# Designing a minibinder against a Halomonas phage tail assembly protein

The target was a phage tail assembly protein from Halomonas, or possibly one domain of it.

Target sequence: MAEILNLDDLNNVLKQFKFQGSVYDICEISLGDFIALTAEQKTMEAKSKAGGITEAELVESYRRNVMRMIPTITADVLDKMTMRQVKTLLDFINAAALEEQLDEDQAKK

Starting binder: QSVHFPNPAFYLLYLFASPLVAFIASNKIENPELKKEFKEDLRKFKKKAKKIYKKLIKSSDSDEEKKEIRKDYKAFVKIVDELLDKLD

All structures and binding effects here came from computation, not measurement.

## Round 1: Phe16→Tyr + Leu56→Ile

In summary, predicted binding for Phe16→Tyr + Leu56→Ile went down from the starting design, which remained the baseline. On binder helix 1, Phe16 had rested against target Ile29, Asn94, Ala97 and Leu98. Tyr kept only Asn94 and Ala97, and binder Leu12 also lost Ile29. The added hydroxyl may have suited this largely nonpolar patch poorly. On helix 2, Ile56 met target Leu102 just as Leu had.

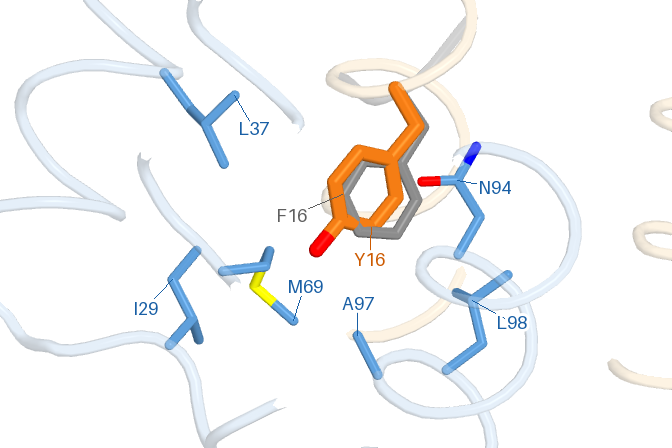
Phe16→Tyr near target Ile29, Asn94, Ala97 and Leu98, with the old side chain gray, the new one orange and target residues blue. Dashes in these pictures mark polar contacts in a single prediction; only those that persist from model to model count as bonds in the text.

## Round 2: Phe16→Met + Lys48→Glu

Modelled engagement of the target waned with Phe16→Met + Lys48→Glu, so neither was kept. Met16 retained target Asn94 and Leu98 but not Ile29 or Ala97. On binder helix 2, Lys48 had formed a salt bridge with target Asp91, whereas Glu only grazed target Ala95 and Leu98. Binder Lys44 picked up the bridge, but placing an acid near Asp91 was a plausible cost.

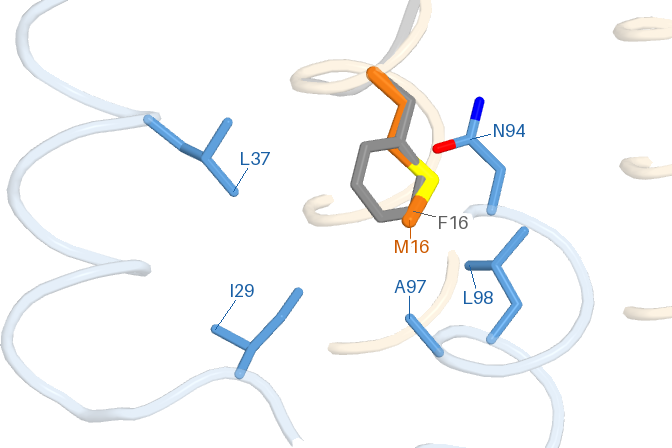
Phe16→Met among target Ile29, Asn94, Ala97 and Leu98.

## Round 3: Leu12→Val + Phe23→Tyr

The takeaway for Leu12→Val + Phe23→Tyr was that predicted binding deteriorated sharply, and the baseline stood. Both positions lay on binder helix 1. The shorter Val12 gave up target Ile29 and Leu98, touching Asn94 and Ala97. Tyr23 kept target Thr54, Glu55 and Leu58 but lost Ile53. The whole binder shifted, suggesting that one or both original side chains had helped seat the helix.

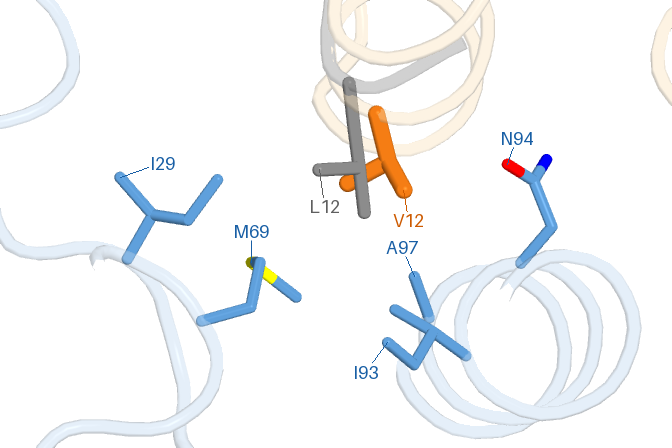
Leu12→Val near target Ile29, Asn94 and Ala97, with the old binder laid onto the new pose.

## Round 4: Leu13→Glu + Leu34→Tyr

Leu13→Glu + Leu34→Tyr was expected to weaken the complex greatly and was dropped. Binder Leu13 had leaned on target Leu98, while binder Leu34 had only brushed target Glu55. The variant could not be placed reliably, so its contacts were unknown. A charge against a leucine seemed unfavorable, though the bulkier Tyr34 could also have contributed.

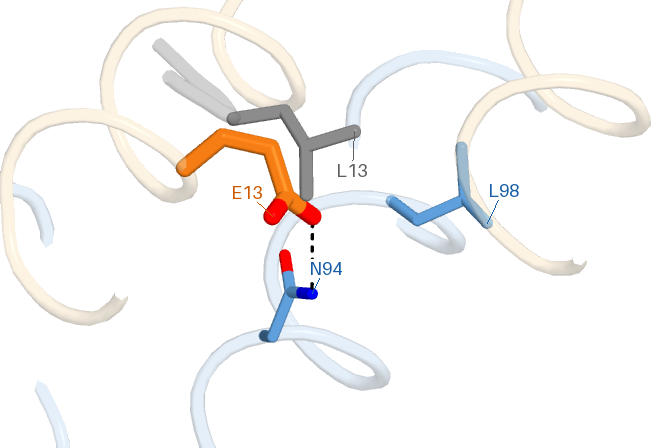
Leu13→Glu beside target Asn94 and Leu98.

## Round 5: Phe23→Ala + Leu56→Ala

What Phe23→Ala + Leu56→Ala produced was far weaker predicted binding, and it was discarded. Binder Phe23 had covered target Ile53, Thr54, Glu55 and Leu58, and binder Leu56 had met target Leu102. No dependable binding arrangement emerged. Trimming both to methyl groups probably removed hydrophobic support at separate parts of the interface.

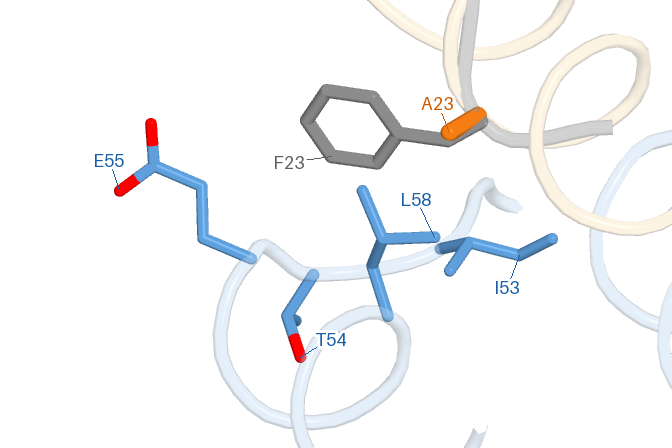
Phe23→Ala near target Ile53, Thr54, Glu55 and Leu58, with the variant laid onto the earlier design's pose.

## Round 6: Phe16→Leu + Ala22→Gln

For Phe16→Leu + Ala22→Gln, predicted binding moved upward, and this became the baseline. On binder helix 1, Ala22 had touched target Met44 and made a backbone hydrogen bond to target Ser48. Gln kept both, extended along target Glu45 and Ser48, and added a side-chain hydrogen bond to Ser48. Its length and amide seemed well suited to that partly polar surface.

Leu16 held target Asn94 and Leu98 while releasing Ile29 and Ala97, as Met had, so those losses alone probably did not explain round 2. Binder Leu15 also gained target Phe34, and binder Lys48 gained target Asn94 and Leu98. The credit belonged to the pair.

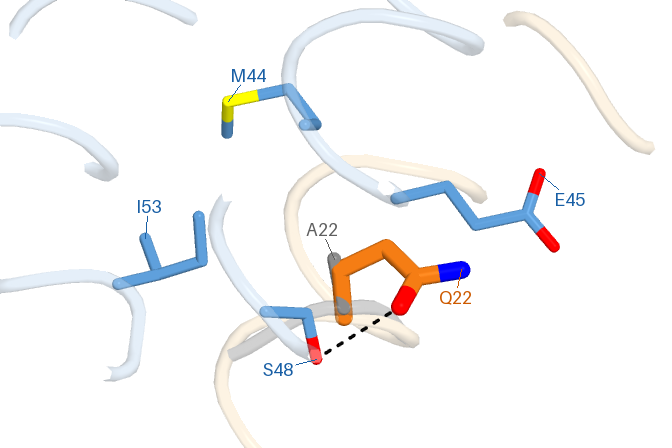
Ala22→Gln alongside target Met44, Glu45 and Ser48.

## Round 7: Ala9→Val + Ser26→Gly

The Ala9→Val + Ser26→Gly variant engaged the target less well in the model and was set aside. Early in binder helix 1, Val9 traded target Leu102 for Leu98 and Gln101, while binder Pro8 lost Gln101. At the helix's far end, Gly26 gave up Ser's contacts with target Ser48, Gly52 and the Ile53 backbone, making a backbone hydrogen bond to Ser48 instead. Binder Gln22 lost its side-chain bond to Ser48 too. The branched Val may have nudged the helix out of place.

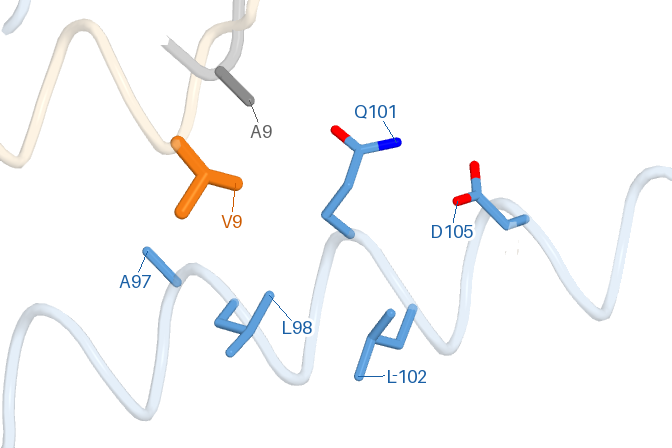
Ala9→Val near target Leu98, Gln101 and Leu102.

## Round 8: Tyr11→Phe + Lys48→Arg

With Tyr11→Phe + Lys48→Arg, predicted binding deteriorated, leaving the baseline as it was. Without a hydroxyl, binder Phe11 still touched target Phe34 but could not hydrogen-bond to target Thr38. Arg48 exchanged the salt bridge with target Asp91 for a hydrogen bond to its backbone, and slipped off target Asn94 and Leu98. Either loss could have mattered, and preserving the charge had not preserved the interaction.

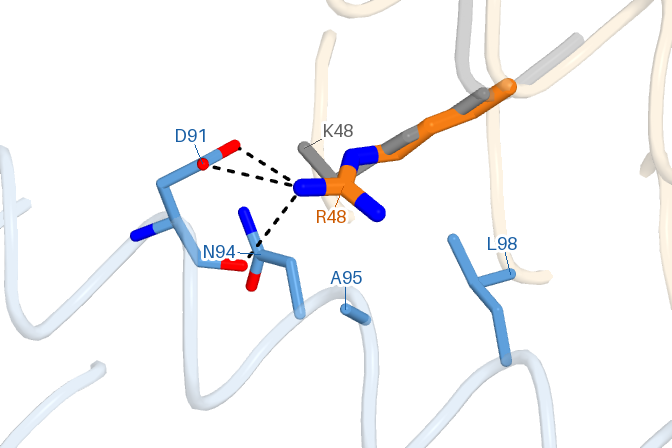
Lys48→Arg facing target Asp91, Asn94, Ala95 and Leu98.

## Round 9: Leu12→Gln + Phe23→Trp

Leu12→Gln + Phe23→Trp was predicted to leave the complex much weaker and was not adopted. Binder Leu12 had nestled among target Ile29, Ala97, Leu98 and Gln101, with binder Phe23 against target Ile53 and Leu58. The variant's position on the target was uncertain. Gln may have been too polar for its site, Trp too large for its own, or both.

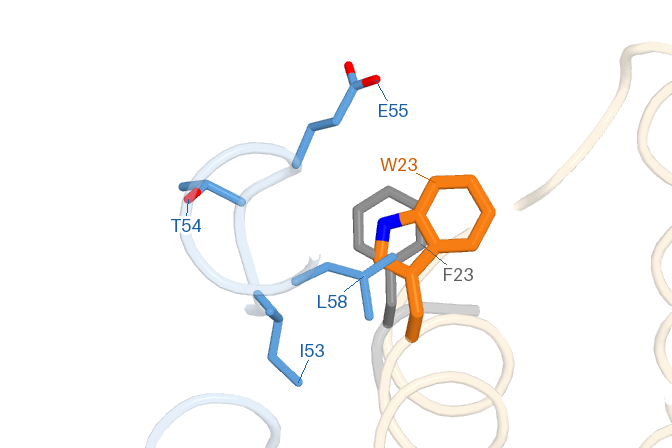
Phe23→Trp beside target Ile53, Thr54, Glu55 and Leu58.

## Round 10: Gln22→Met + Lys44→Arg

Gln22→Met + Lys44→Arg gave far weaker computed binding, so the baseline held. Met22 still lay along target Met44, Glu45 and Ser48, but the hydrogen bonds to Ser48 vanished. On binder helix 2, Arg44 formed a salt bridge with target Asp91, which Lys had only skimmed. Meanwhile binder Ala9 lost target Leu102, and binder Leu12 lost target Ala97 and Leu98. The new bridge apparently could not offset a loosened helix 1.

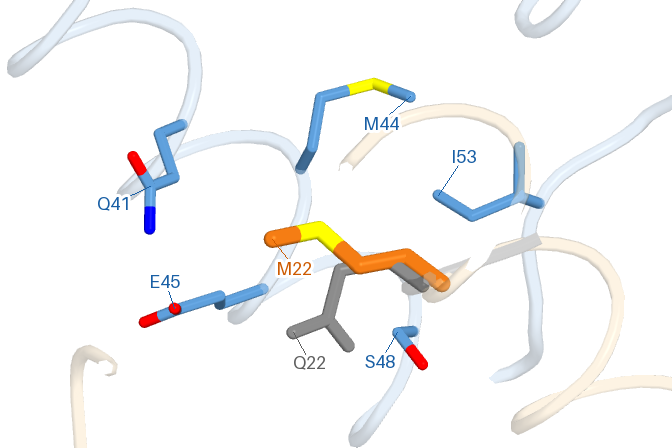
Gln22→Met next to target Met44, Glu45 and Ser48.

## Round 11: Ser2→Leu + Phe45→Thr

Predicted binding for Ser2→Leu + Phe45→Thr went steeply downward, and neither was retained. In the binder's opening loop, Leu2 traded a hydrogen bond to target Glu45 for contact with target Lys42. On helix 2, Phe45 had scarcely reached target Asn94, and Thr made no lasting contact. Binder Lys48 also lost target Asn94 and Leu98. These modest changes did not readily explain so large a drop.

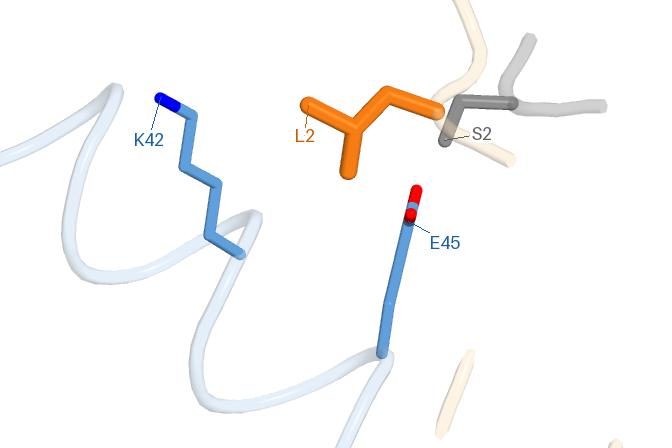
Ser2→Leu near target Lys42 and Glu45.

## Round 12: Leu15→Ile + Phe23→Asn

Modelled engagement fell away sharply with Leu15→Ile + Phe23→Asn, and the baseline stayed. On binder helix 1, Leu15 had fitted against target Phe34, Leu37, Thr38 and Gln41. No trustworthy placement was found for the variant. Ile branches closer to the backbone and may have fitted badly, while the small, polar Asn23 probably could not replace a ring against target Ile53 and Leu58.

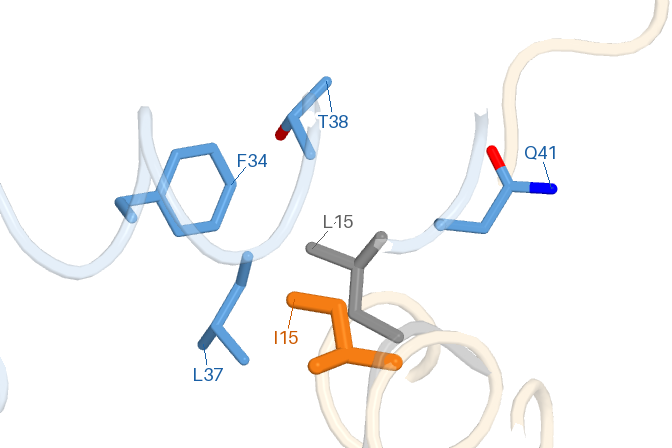
Leu15→Ile near target Phe34, Leu37, Thr38 and Gln41, with the variant laid onto the earlier design's pose.

## Round 13: Phe45→Pro + Lys55→Arg

The takeaway for Phe45→Pro + Lys55→Arg was that predicted binding improved, making this the new baseline. On binder helix 2, Arg55 preserved Lys's contact with target Leu102 and salt bridge with target Asp103, and added a hydrogen bond to target Gln106. Its broad guanidinium group plausibly suited serving both polar partners.

Pro45 had no persistent target contact, and since proline usually strains a helix, its role was unclear. Binder Leu16 gained target Leu37, while binder Glu37 lost its bridge to target Lys87 and binder Phe38 left target Leu58. Neither replacement was tested alone.

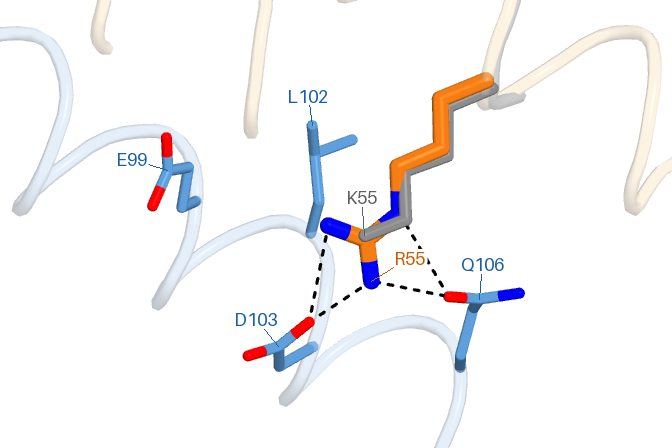
Lys55→Arg alongside target Leu102, Asp103 and Gln106.

## Round 14: Leu12→Val + Lys44→Arg

Leu12→Val + Lys44→Arg was expected to weaken the complex severely and was rejected. Val12 kept target Leu98 but lost Ile29, Ala97 and Gln101, and binder Leu16 lost target Leu37. Arg44 simply touched target Asp91, as Lys now did. The contacts pointed to Val underfilling its site, although Arg44 had also been part of the large drop in round 10.

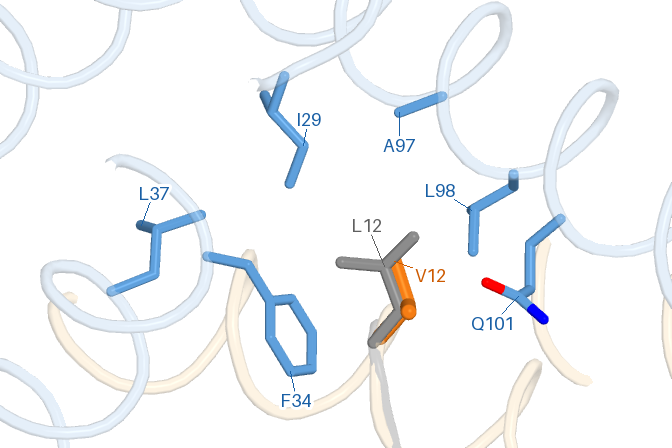
Leu12→Val amid target Ile29, Ala97, Leu98 and Gln101.

## Round 15: Ser26→Gly + Arg55→Glu

What Ser26→Gly + Arg55→Glu yielded was weaker predicted binding, so the baseline was unchanged. Gly26 again swapped Ser's contacts for a backbone bond to target Ser48. Binder Glu55 still touched target Leu102 but lost the links to Asp103 and Gln106. A new salt bridge from binder Lys51 to target Glu99 did not rescue it. Charge repulsion from target Asp103 was a likely cause.

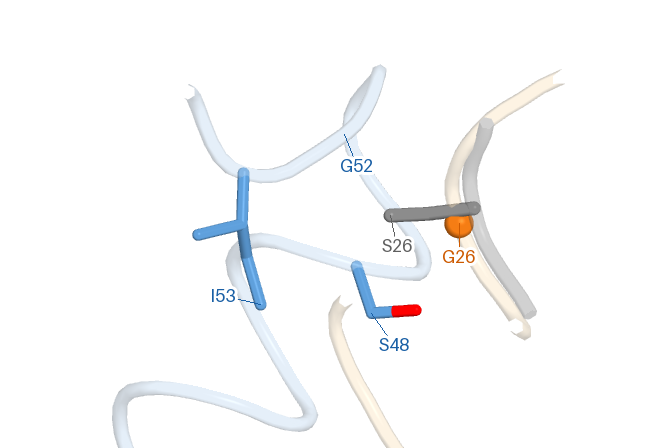
Ser26→Gly near target Ser48, Gly52 and Ile53.

## Round 16: Ser26→Gly + Glu40→Asp

For Ser26→Gly + Glu40→Asp, predicted binding showed essentially no movement, and the baseline was kept. Binder position 40, on helix 2, had no steady partner with either acid. Gly26 once more lost target Gly52 and the hydrogen bond to Ile53, bonding to the target's Ser48 through its backbone. That exchange looked roughly neutral, which shifted suspicion in rounds 7 and 15 toward Val9 and Glu55.

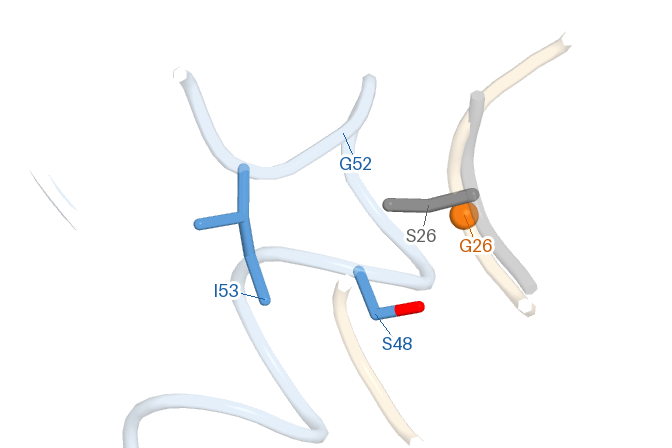
Ser26→Gly beside target Ser48, Gly52 and Ile53.

## Round 17: Lys48→Arg + Asp61→Phe

Computed engagement waned for the Lys48→Arg + Asp61→Phe variant, which was not carried forward. Arg48 kept target Ala95 and Leu98 but lost Asn94 and, again, the Asp91 salt bridge. In the loop after binder helix 2, Phe61 merely rested on target Lys109, where Asp had formed a salt bridge. Binder Ser59 lost its backbone bond to Lys109 too. Giving up these charge pairings probably accounted for the decline.

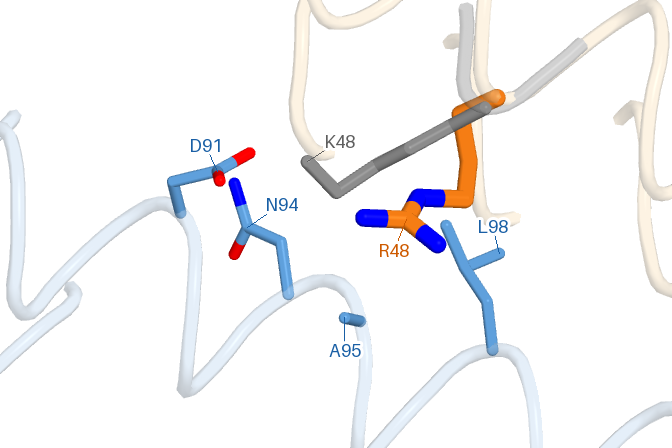
Lys48→Arg near target Asp91, Asn94, Ala95 and Leu98.

## Round 18: Leu15→Lys + Leu16→Ser

With Leu15→Lys + Leu16→Ser, predicted binding deteriorated badly, and the baseline remained. Binder Lys15 hydrogen-bonded to target Thr38 and Gln41 but lost Leu37. Ser16 kept target Asn94 while losing Leu37 and Leu98. Binder Val3 added backbone bonds to target Gln41 and Glu45, yet the new polar contacts apparently could not replace the leucines' hydrophobic cover.

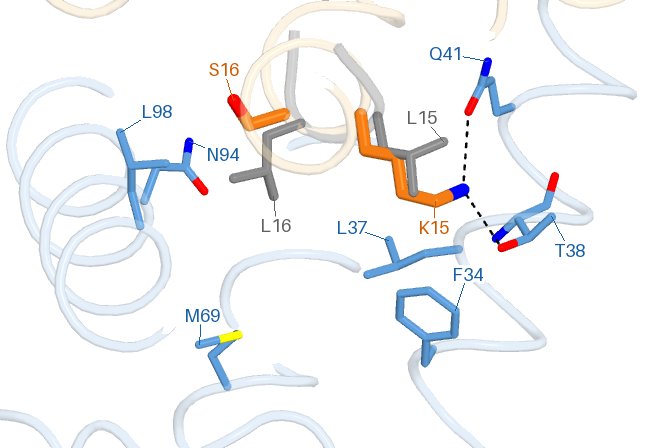
Leu15→Lys + Leu16→Ser near target Leu37, Thr38, Gln41, Asn94 and Leu98.

## The final design and what this target wants

The best design came from round 13 and carried Phe16→Leu + Ala22→Gln + Phe45→Pro + Lys55→Arg. It was predicted to bind far better than the start, with a confidently modelled interface.

Final binder: QSVHFPNPAFYLLYLLASPLVQFIASNKIENPELKKEFKEDLRKPKKKAKKIYKRLIKSSDSDEEKKEIRKDYKAFVKIVDELLDKLD

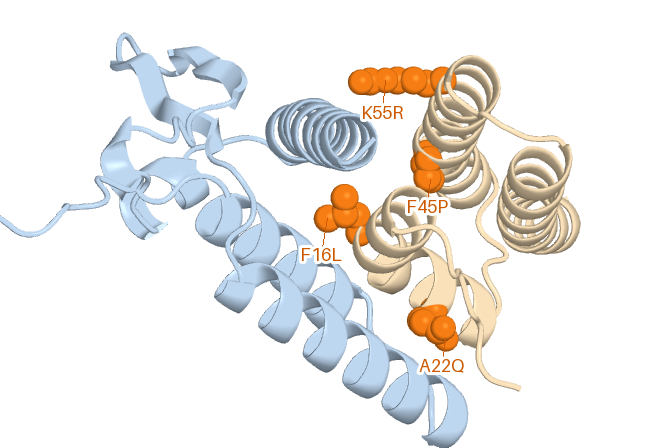
The whole final complex, with the target pale blue, the binder pale orange and side chains that differ from the start as orange spheres.

Because replacements came in pairs, the preferences at each position were inferences. The predictions favored a hydrophobic face on binder helix 1, with Leu12, Leu13, Leu15 and Leu16 covering target Ile29, Leu37, Ala97 and Leu98, and Phe23 against target Ile53 and Leu58. On helix 2, binder Ile52 and Leu56 extended that cover to target Leu102.

Around this core they favored well-matched polar partners: binder Tyr11 for target Thr38, Gln22 for target Ser48, Lys48 for target Asp91, Arg55 for target Asp103 and Gln106, and Asp61 for target Lys109. Binder positions 26 and 40 appeared more forgiving.

The predictions argued against shortening the core leucines or making them polar, enlarging Ala9, putting acids at binder positions 48 or 55, and using Arg at 44 or 48. Every variant that altered binder Leu12, Leu15 or Phe23 fared far worse in the model, making those the side chains to preserve first.